The target is Carrier domain-containing protein: MTVDVSALQEKIRDIIEQELELEPGELTGSGHFIDEYDADSLSLITILARIEKELGVAVPQDELPNMPNLDGVYAVVTKVAGREPQNA

The starting antibody Fv, with its heavy (HC) and light (LC) chains each numbered sequentially, is: VH: QVQLQQSGPRLVRPSQTLSLTCAISGDSSSRTIKIESWIRQSPSRGLEWLGRTIRIFPGRNDYAVSVKSRITVNPDTSRNQFTLQLNSVTPEDTALYYCARLDIDLPDPNFYFDYWGQGTLVTVSS VL: QSALTQPASVSGSPGQSITISCTGTSSDIGSYKYVSWYQQHPDKAPKVLLYEASKRPSGVSSRFSGSKSGNTASLTISGLQAEDQADYHCSSLGSRHMLVFGGGTKLTVL

Structure prediction before any mutation:
Amino acid sequence: MTVDVSALQEKIRDIIEQELELEPGELTGSGHFIDEYDADSLSLITILARIEKELGVAVPQDELPNMPNLDGVYAVVTKVAGREPQNA
Amino acid sequence: QVQLQQSGPRLVRPSQTLSLTCAISGDSSSRTIKIESWIRQSPSRGLEWLGRTIRIFPGRNDYAVSVKSRITVNPDTSRNQFTLQLNSVTPEDTALYYCARLDIDLPDPNFYFDYWGQGTLVTVSS
Amino acid sequence: QSALTQPASVSGSPGQSITISCTGTSSDIGSYKYVSWYQQHPDKAPKVLLYEASKRPSGVSSRFSGSKSGNTASLTISGLQAEDQADYHCSSLGSRHMLVFGGGTKLTVL
């Protein structure tokens, strides 16, 4: 079964909008979470917790620096989710 | 057995900077996210969270609104410790100061403090 | 910044149950699950009893239980014992992950 990237990205956007308390349309792909949306020091941790619980994607902690904006989160989550178990 | 050991002066004069250090020992390699915090306690205000830093996330620190203009919490990973600096102190800053740490294990973050220092009673007086 | 309201003191006899309330606002207890309770004996650092309003860490007696409803969290101690005499603090992690504590409750066991 192929992972539906559009559906995955849509759910990621919803989680981030909720955790950062953003209005629809406010979140852009390149908008820096801290600089543009005033994210606090725990915001990304709670986002990652929800991504794992709701989408089943466990993002490694060392990827945290690679996710300063929505596009970064898309790239990391898609990479991790697209990596199948060893020849599943 | 993680242990937090505090150090710093117990008497500070008004208008000076209060500086405390929290040294961490017994910490083995761990995959948890470590949130390092300062909390103080006084008879009039009870427990009061002051701020936090996150060792592995090069993001911003968070500080309580009441002290945000005067406080800095800094990690010192090379010495396995973290510090508090509170500028321009007044007698109202007299309190028992604790360092504390919480460890987060995803996907179920628990926001409670498992590890506490021994406490340092700091008096701000002329 | 809202403070959490606790009664200043409560008392009970050995074997009884007592309940300590912690009232906040919709910006903390009312909206977020991150409510904790701490026990503090004289000259000691606080020790966590409950997290997420009702969950017990390993090693905490089942005599300690908790709940929340609306803007109020409650700690119940059943089978009260002399060693339960201590200060009890609630805390909540609220909007922007700001942590607030209650004023504390002194429990006397008579």

All structures and outcomes are computed rather than measured, so every statement about binding is a prediction from a modeled interface.

The first step combines HC D108E and LC R96K, replacing residues that form salt bridges with target K53 and D38, respectively. Computed binding is about unchanged, and the start remains the working design. HC E108 keeps its bridge, while LC K96 hydrogen-bonds to the backbone of target Y37 and D38. Conserving both charges probably softens the change.

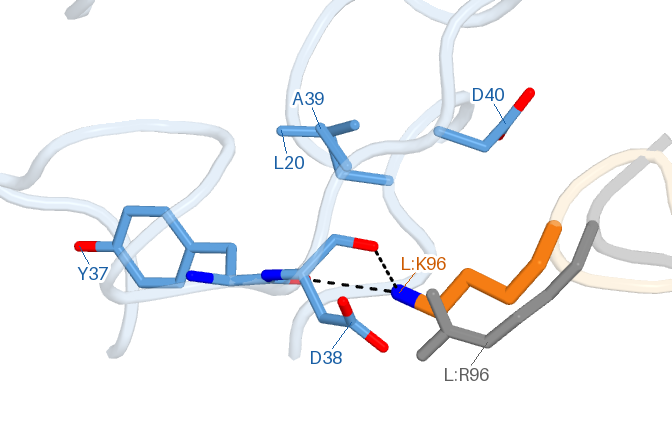
LC R96K with target Y37, D38 and D40, showing the old side chain in gray, the new in orange and target residues in blue. The close-ups each come from a single predicted structure, whose polar contacts are dashed; a bond that most other predictions lack is treated as absent in the text.

HC R31W and LC R96W replace arginines that make a backbone hydrogen bond to target Q61 and the bridge to target D38. The pair ranks lower and is dropped. HC W31 only grazes Q61, and LC W96 rests against D38 without pairing charges. Bulky rings may suit these polar partners poorly, though either mutation could be responsible.

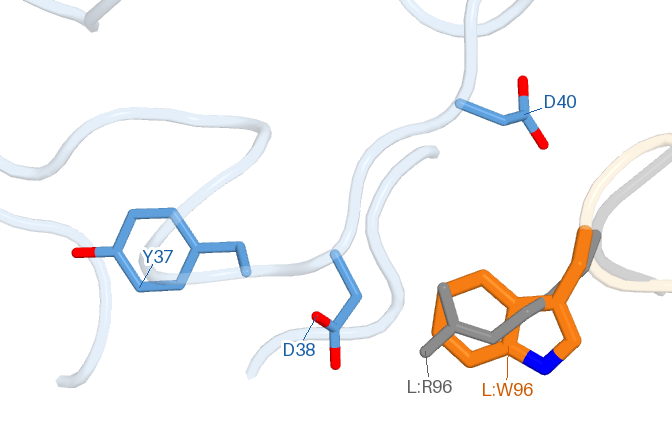
LC R96W with target Y37, D38 and D40.

LC R96H alone alters the partner of target D38. It is predicted to be harmless but brings no gain and is not kept. Histidine still lies against D38, suggesting that the salt bridge is dispensable.

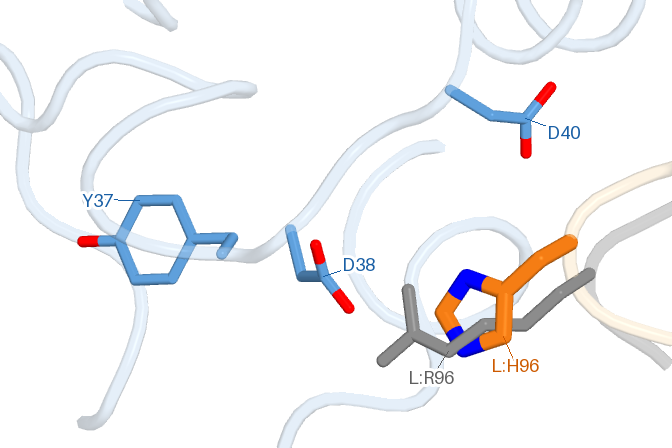
LC R96H with target Y37, D38 and D40.

HC I56L changes a CDR-H2 residue touching target Q61, while LC R96E reverses the charge facing target D38. Computed binding goes down, and neither is retained. HC L56 adds target L64, but LC E96 merely brushes target D40, and HC I35 leaves target L42. Repulsion from the acidic loop is a plausible cause.

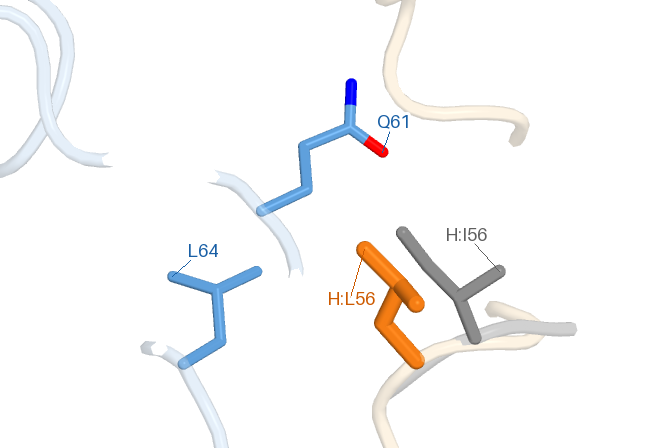
HC I56L with target Q61 and L64.

HC P109V replaces a CDR-H3 proline resting on target A49. The result is a predicted gain, and it enters the working design. Valine only skims target I45 and A49, so its own contacts do not explain the result. LC Y32 and S95 now reach target E21 while LC R96 loses its bridge, hinting that the loops settle differently without proline.

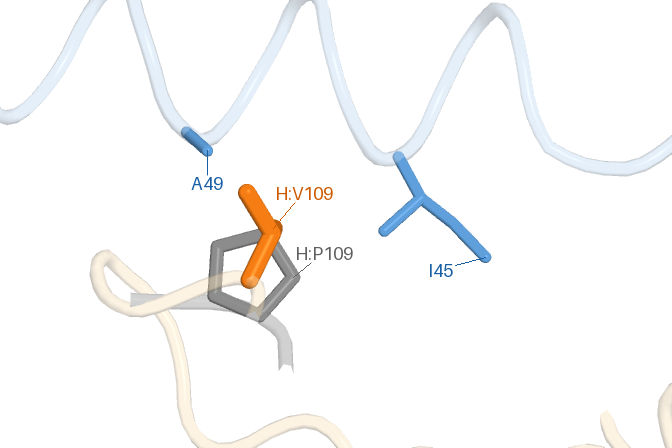
HC P109V with target I45 and A49.

LC S95H exchanges the CDR-L3 serine that hydrogen-bonds to target E21. The variant ranks about level and is set aside. Histidine makes the same bond, which probably accounts for the tie.

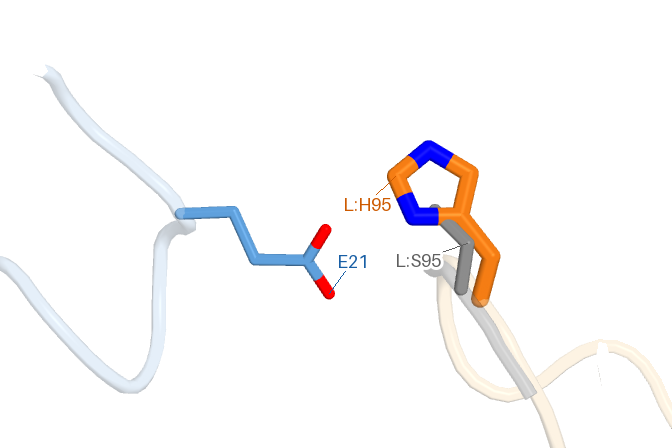
LC S95H with target E21.

HC R52M and HC I56W alter CDR-H2 residues that currently touch target L42 and L64, respectively. A large predicted loss follows, and both are discarded. HC W56 reaches target L48 as well as L64, but HC M52 has no stable partner, and HC I33 and I35 lose their hold on the target. Either losing arginine or accommodating tryptophan could disturb the neighboring CDR-H1.

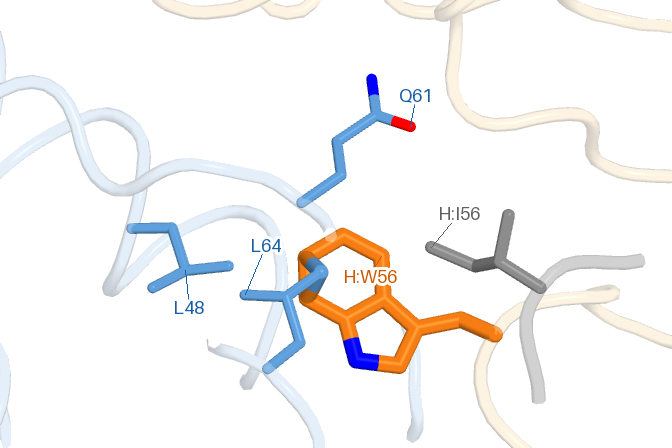
HC I56W with target L48, Q61 and L64.

The next step pairs HC I54F, at a contact with target S41 and L42, with HC R60L, beside target I34. Computed binding goes up, and both are carried forward. HC F54 spans target S41, I45 and L64, while HC L60 meets target I34, D40 and S41. HC S30 and T32 gain backbone hydrogen bonds to target Q61. The nonpolar side chains appear to fit this helical face better, although their contributions are not separated.

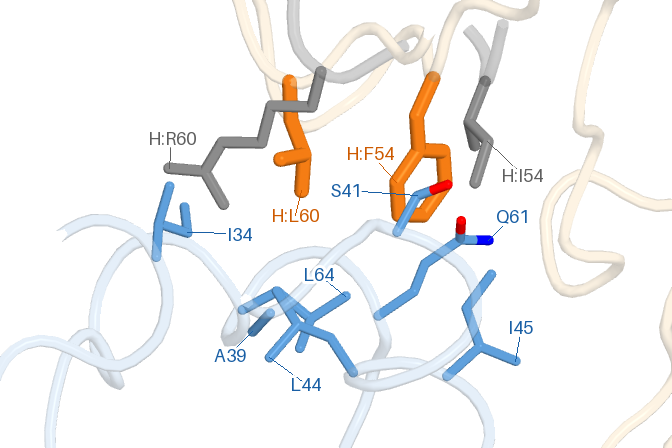
HC R60L and I54F with target I34, S41, I45 and L64.

HC P107M replaces the CDR-H3 proline lying against target E52 and K53. It ranks far lower and is rejected. Methionine touches the same residues, and only the bond from HC S30 to target Q61 disappears, so contacts explain little. Proline's rigid ring may be needed to shape the loop.

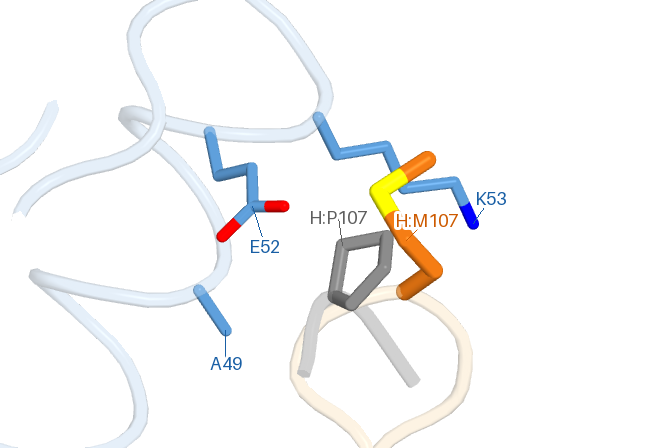
HC P107M with target A49, E52 and K53.

HC P107S puts a small polar residue at that same contact with target E52 and K53. It is predicted to be very harmful, so proline stays. Serine makes no lasting contact, and HC S30 and R31 lose their backbone bonds to target Q61, again consistent with a structural role for proline.

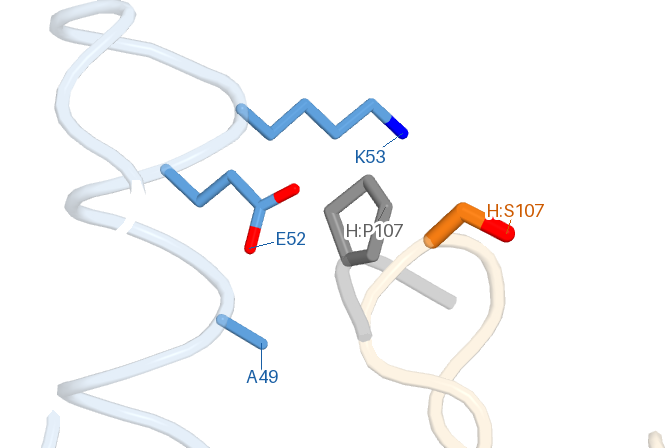
HC P107S with target A49, E52 and K53.

HC F54N substitutes an amide for the ring touching target S41, I45 and L64. Computed binding falls, and phenylalanine is retained. Asparagine scarcely reaches S41, and HC S30 and T32 release target Q61. This position seems to need a large hydrophobic surface.

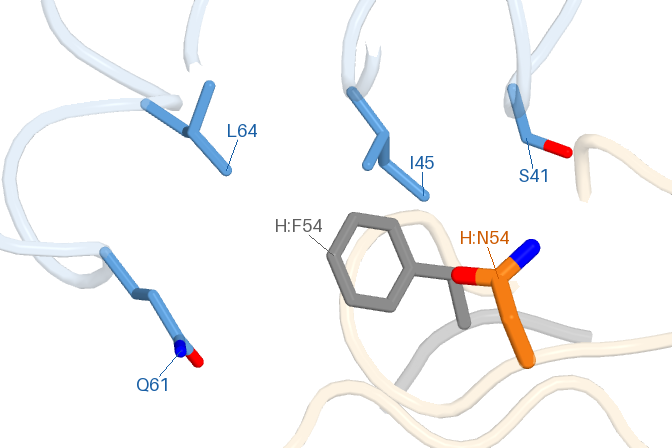
HC F54N with target S41, I45, Q61 and L64.

HC I33V shortens a residue against target I45 and Q61, and HC F57V shortens one against target I34, L44, L64 and P65. Together they are predicted to be helpful and join the working design. HC V33 keeps its partners, HC V57 retains only L64, and HC L102 gains target L42. The contacts do not readily explain the gain, though relief of crowding is possible.

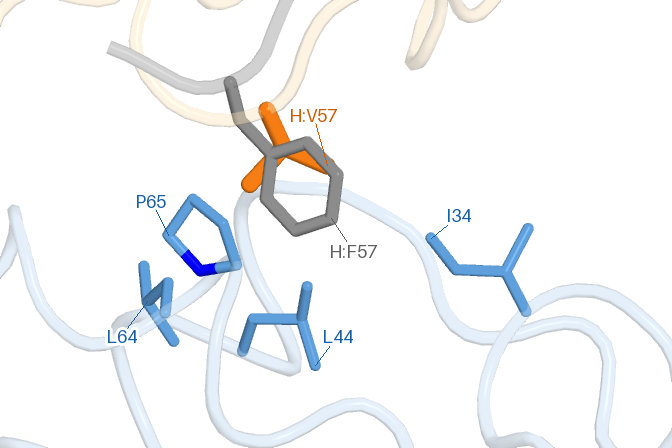
HC F57V with target I34, L44, L64 and P65.

HC I56L and LC R96S change residues touching target Q61 and D38, respectively. The variant ranks lower and is not adopted. HC L56 stays on Q61, but LC S96 trades D38 for a faint touch on target D40, and HC I35 and L102 leave target L42. Serine may be too short, but HC I56L has now appeared in two predicted losses and could contribute to both.

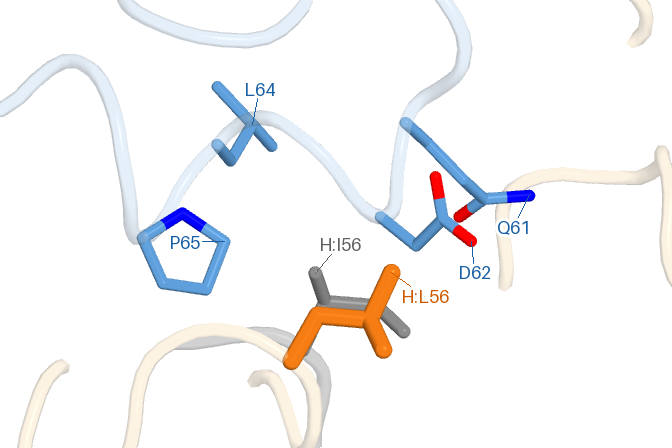
HC I56L with target Q61, D62, L64 and P65.

LC Y32N and LC S95R replace a tyrosine hydrogen-bonded to target E21 and a serine that now only grazes it. Computed binding holds roughly steady, leaving the working design as it is. Neither new residue engages the target consistently, suggesting that E21 contributes little.

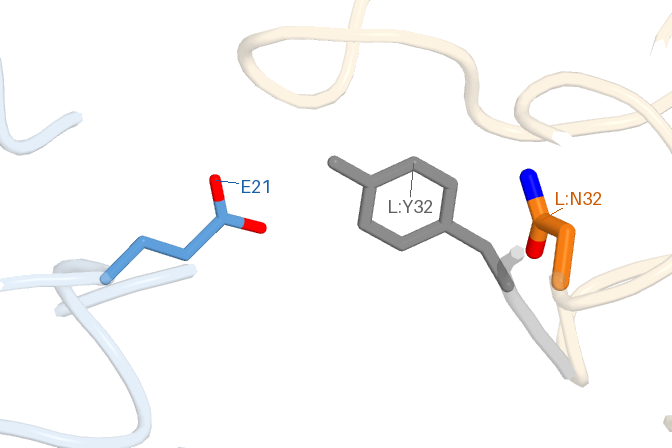
LC Y32N with target E21.

HC V33I, facing target I45 and Q61, is combined with HC P107S, facing target E52 and K53. The outcome is a predicted loss, and neither is kept. HC I33 preserves its contacts, whereas HC S107 disengages and HC D108 loses its bridge to K53. Given the earlier proline substitutions, serine is the likelier cause.

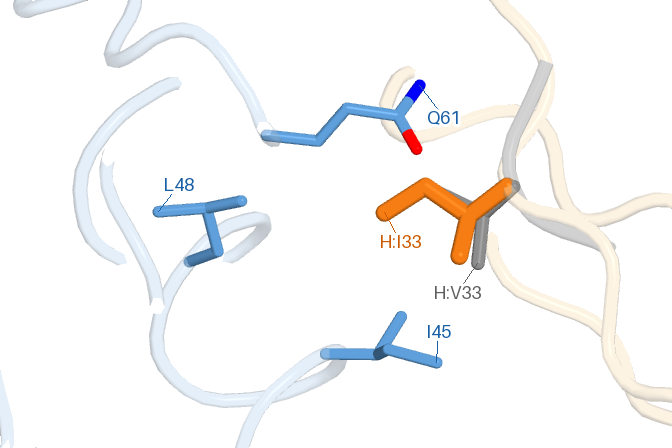
HC V33I with target I45, L48 and Q61.

HC V33I, again at target I45 and Q61, is paired with LC P57A, at a CDR-L2 position lacking regular target contact. The pair is predicted to be neutral and is left out. HC I33 keeps the same partners, HC I35 regains I45, and LC A57 stays unengaged. This points to HC P107S for the preceding loss and HC F57V for the earlier gain.

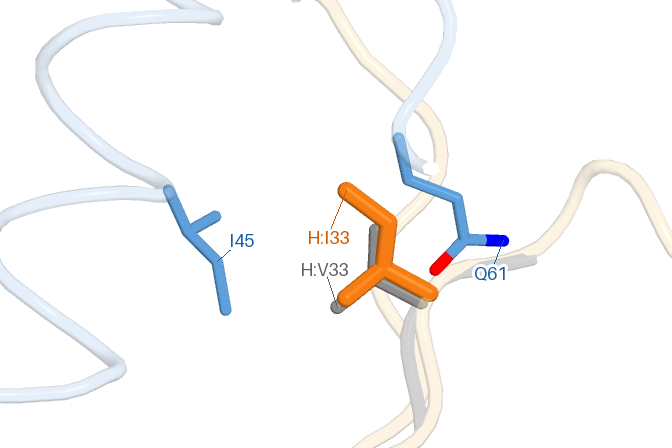
HC V33I with target I45 and Q61.

LC Y32F removes the hydroxyl from the CDR-L1 tyrosine that bonds to target E21. The ranking hardly moves, and tyrosine remains. Phenylalanine has no persistent target contact, further evidence that this bond is optional.

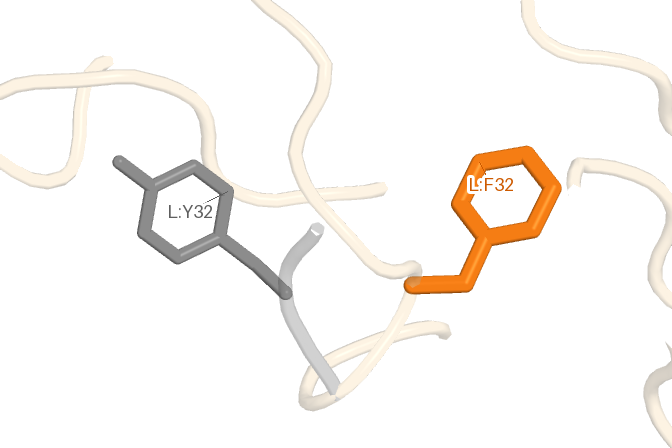
LC Y32F, with the old binder laid onto the new pose and no target residue close enough to draw.

The best design carries HC I33V, I54F, F57V, R60L and P109V. It ranks far higher than the start and has a confidently predicted interface: VH: QVQLQQSGPRLVRPSQTLSLTCAISGDSSSRTVKIESWIRQSPSRGLEWLGRTFRIVPGLNDYAVSVKSRITVNPDTSRNQFTLQLNSVTPEDTALYYCARLDIDLPDVNFYFDYWGQGTLVTVSS VL: QSALTQPASVSGSPGQSITISCTGTSSDIGSYKYVSWYQQHPDKAPKVLLYEASKRPSGVSSRFSGSKSGNTASLTISGLQAEDQADYHCSSLGSRHMLVFGGGTKLTVL

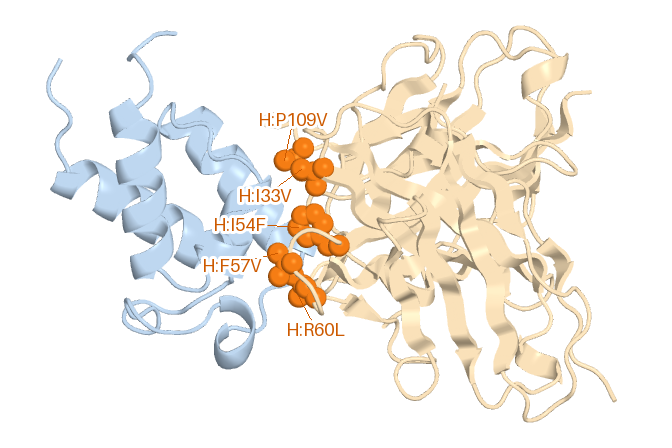
The final complex, with the target pale blue, the binder pale orange and side chains that differ from the start as orange spheres.

The predictions favor nonpolar heavy-chain contacts across the target's helical face: an aromatic ring at HC 54 against target I45 and L64, leucine at HC 60 near target I34, compact valine at HC 57, and valine or isoleucine at HC 33. In CDR-H3 they favor proline at HC 107 but valine over proline at HC 109. Polar contacts surround this core, with backbone bonds from HC 30–32 to target Q61, HC R52 and LC H97 engaging target D40, and an acid at HC 108 facing target K53.

Arginine, lysine and histidine all appear acceptable at LC 96, and contacts with target E21 seem dispensable. The predictions disfavor replacing HC P107 or placing a small polar residue at HC 54. On evidence from paired mutations only, they also disfavor tryptophan at HC 31, methionine at HC 52, leucine or tryptophan at HC 56, and glutamate, serine or tryptophan at LC 96.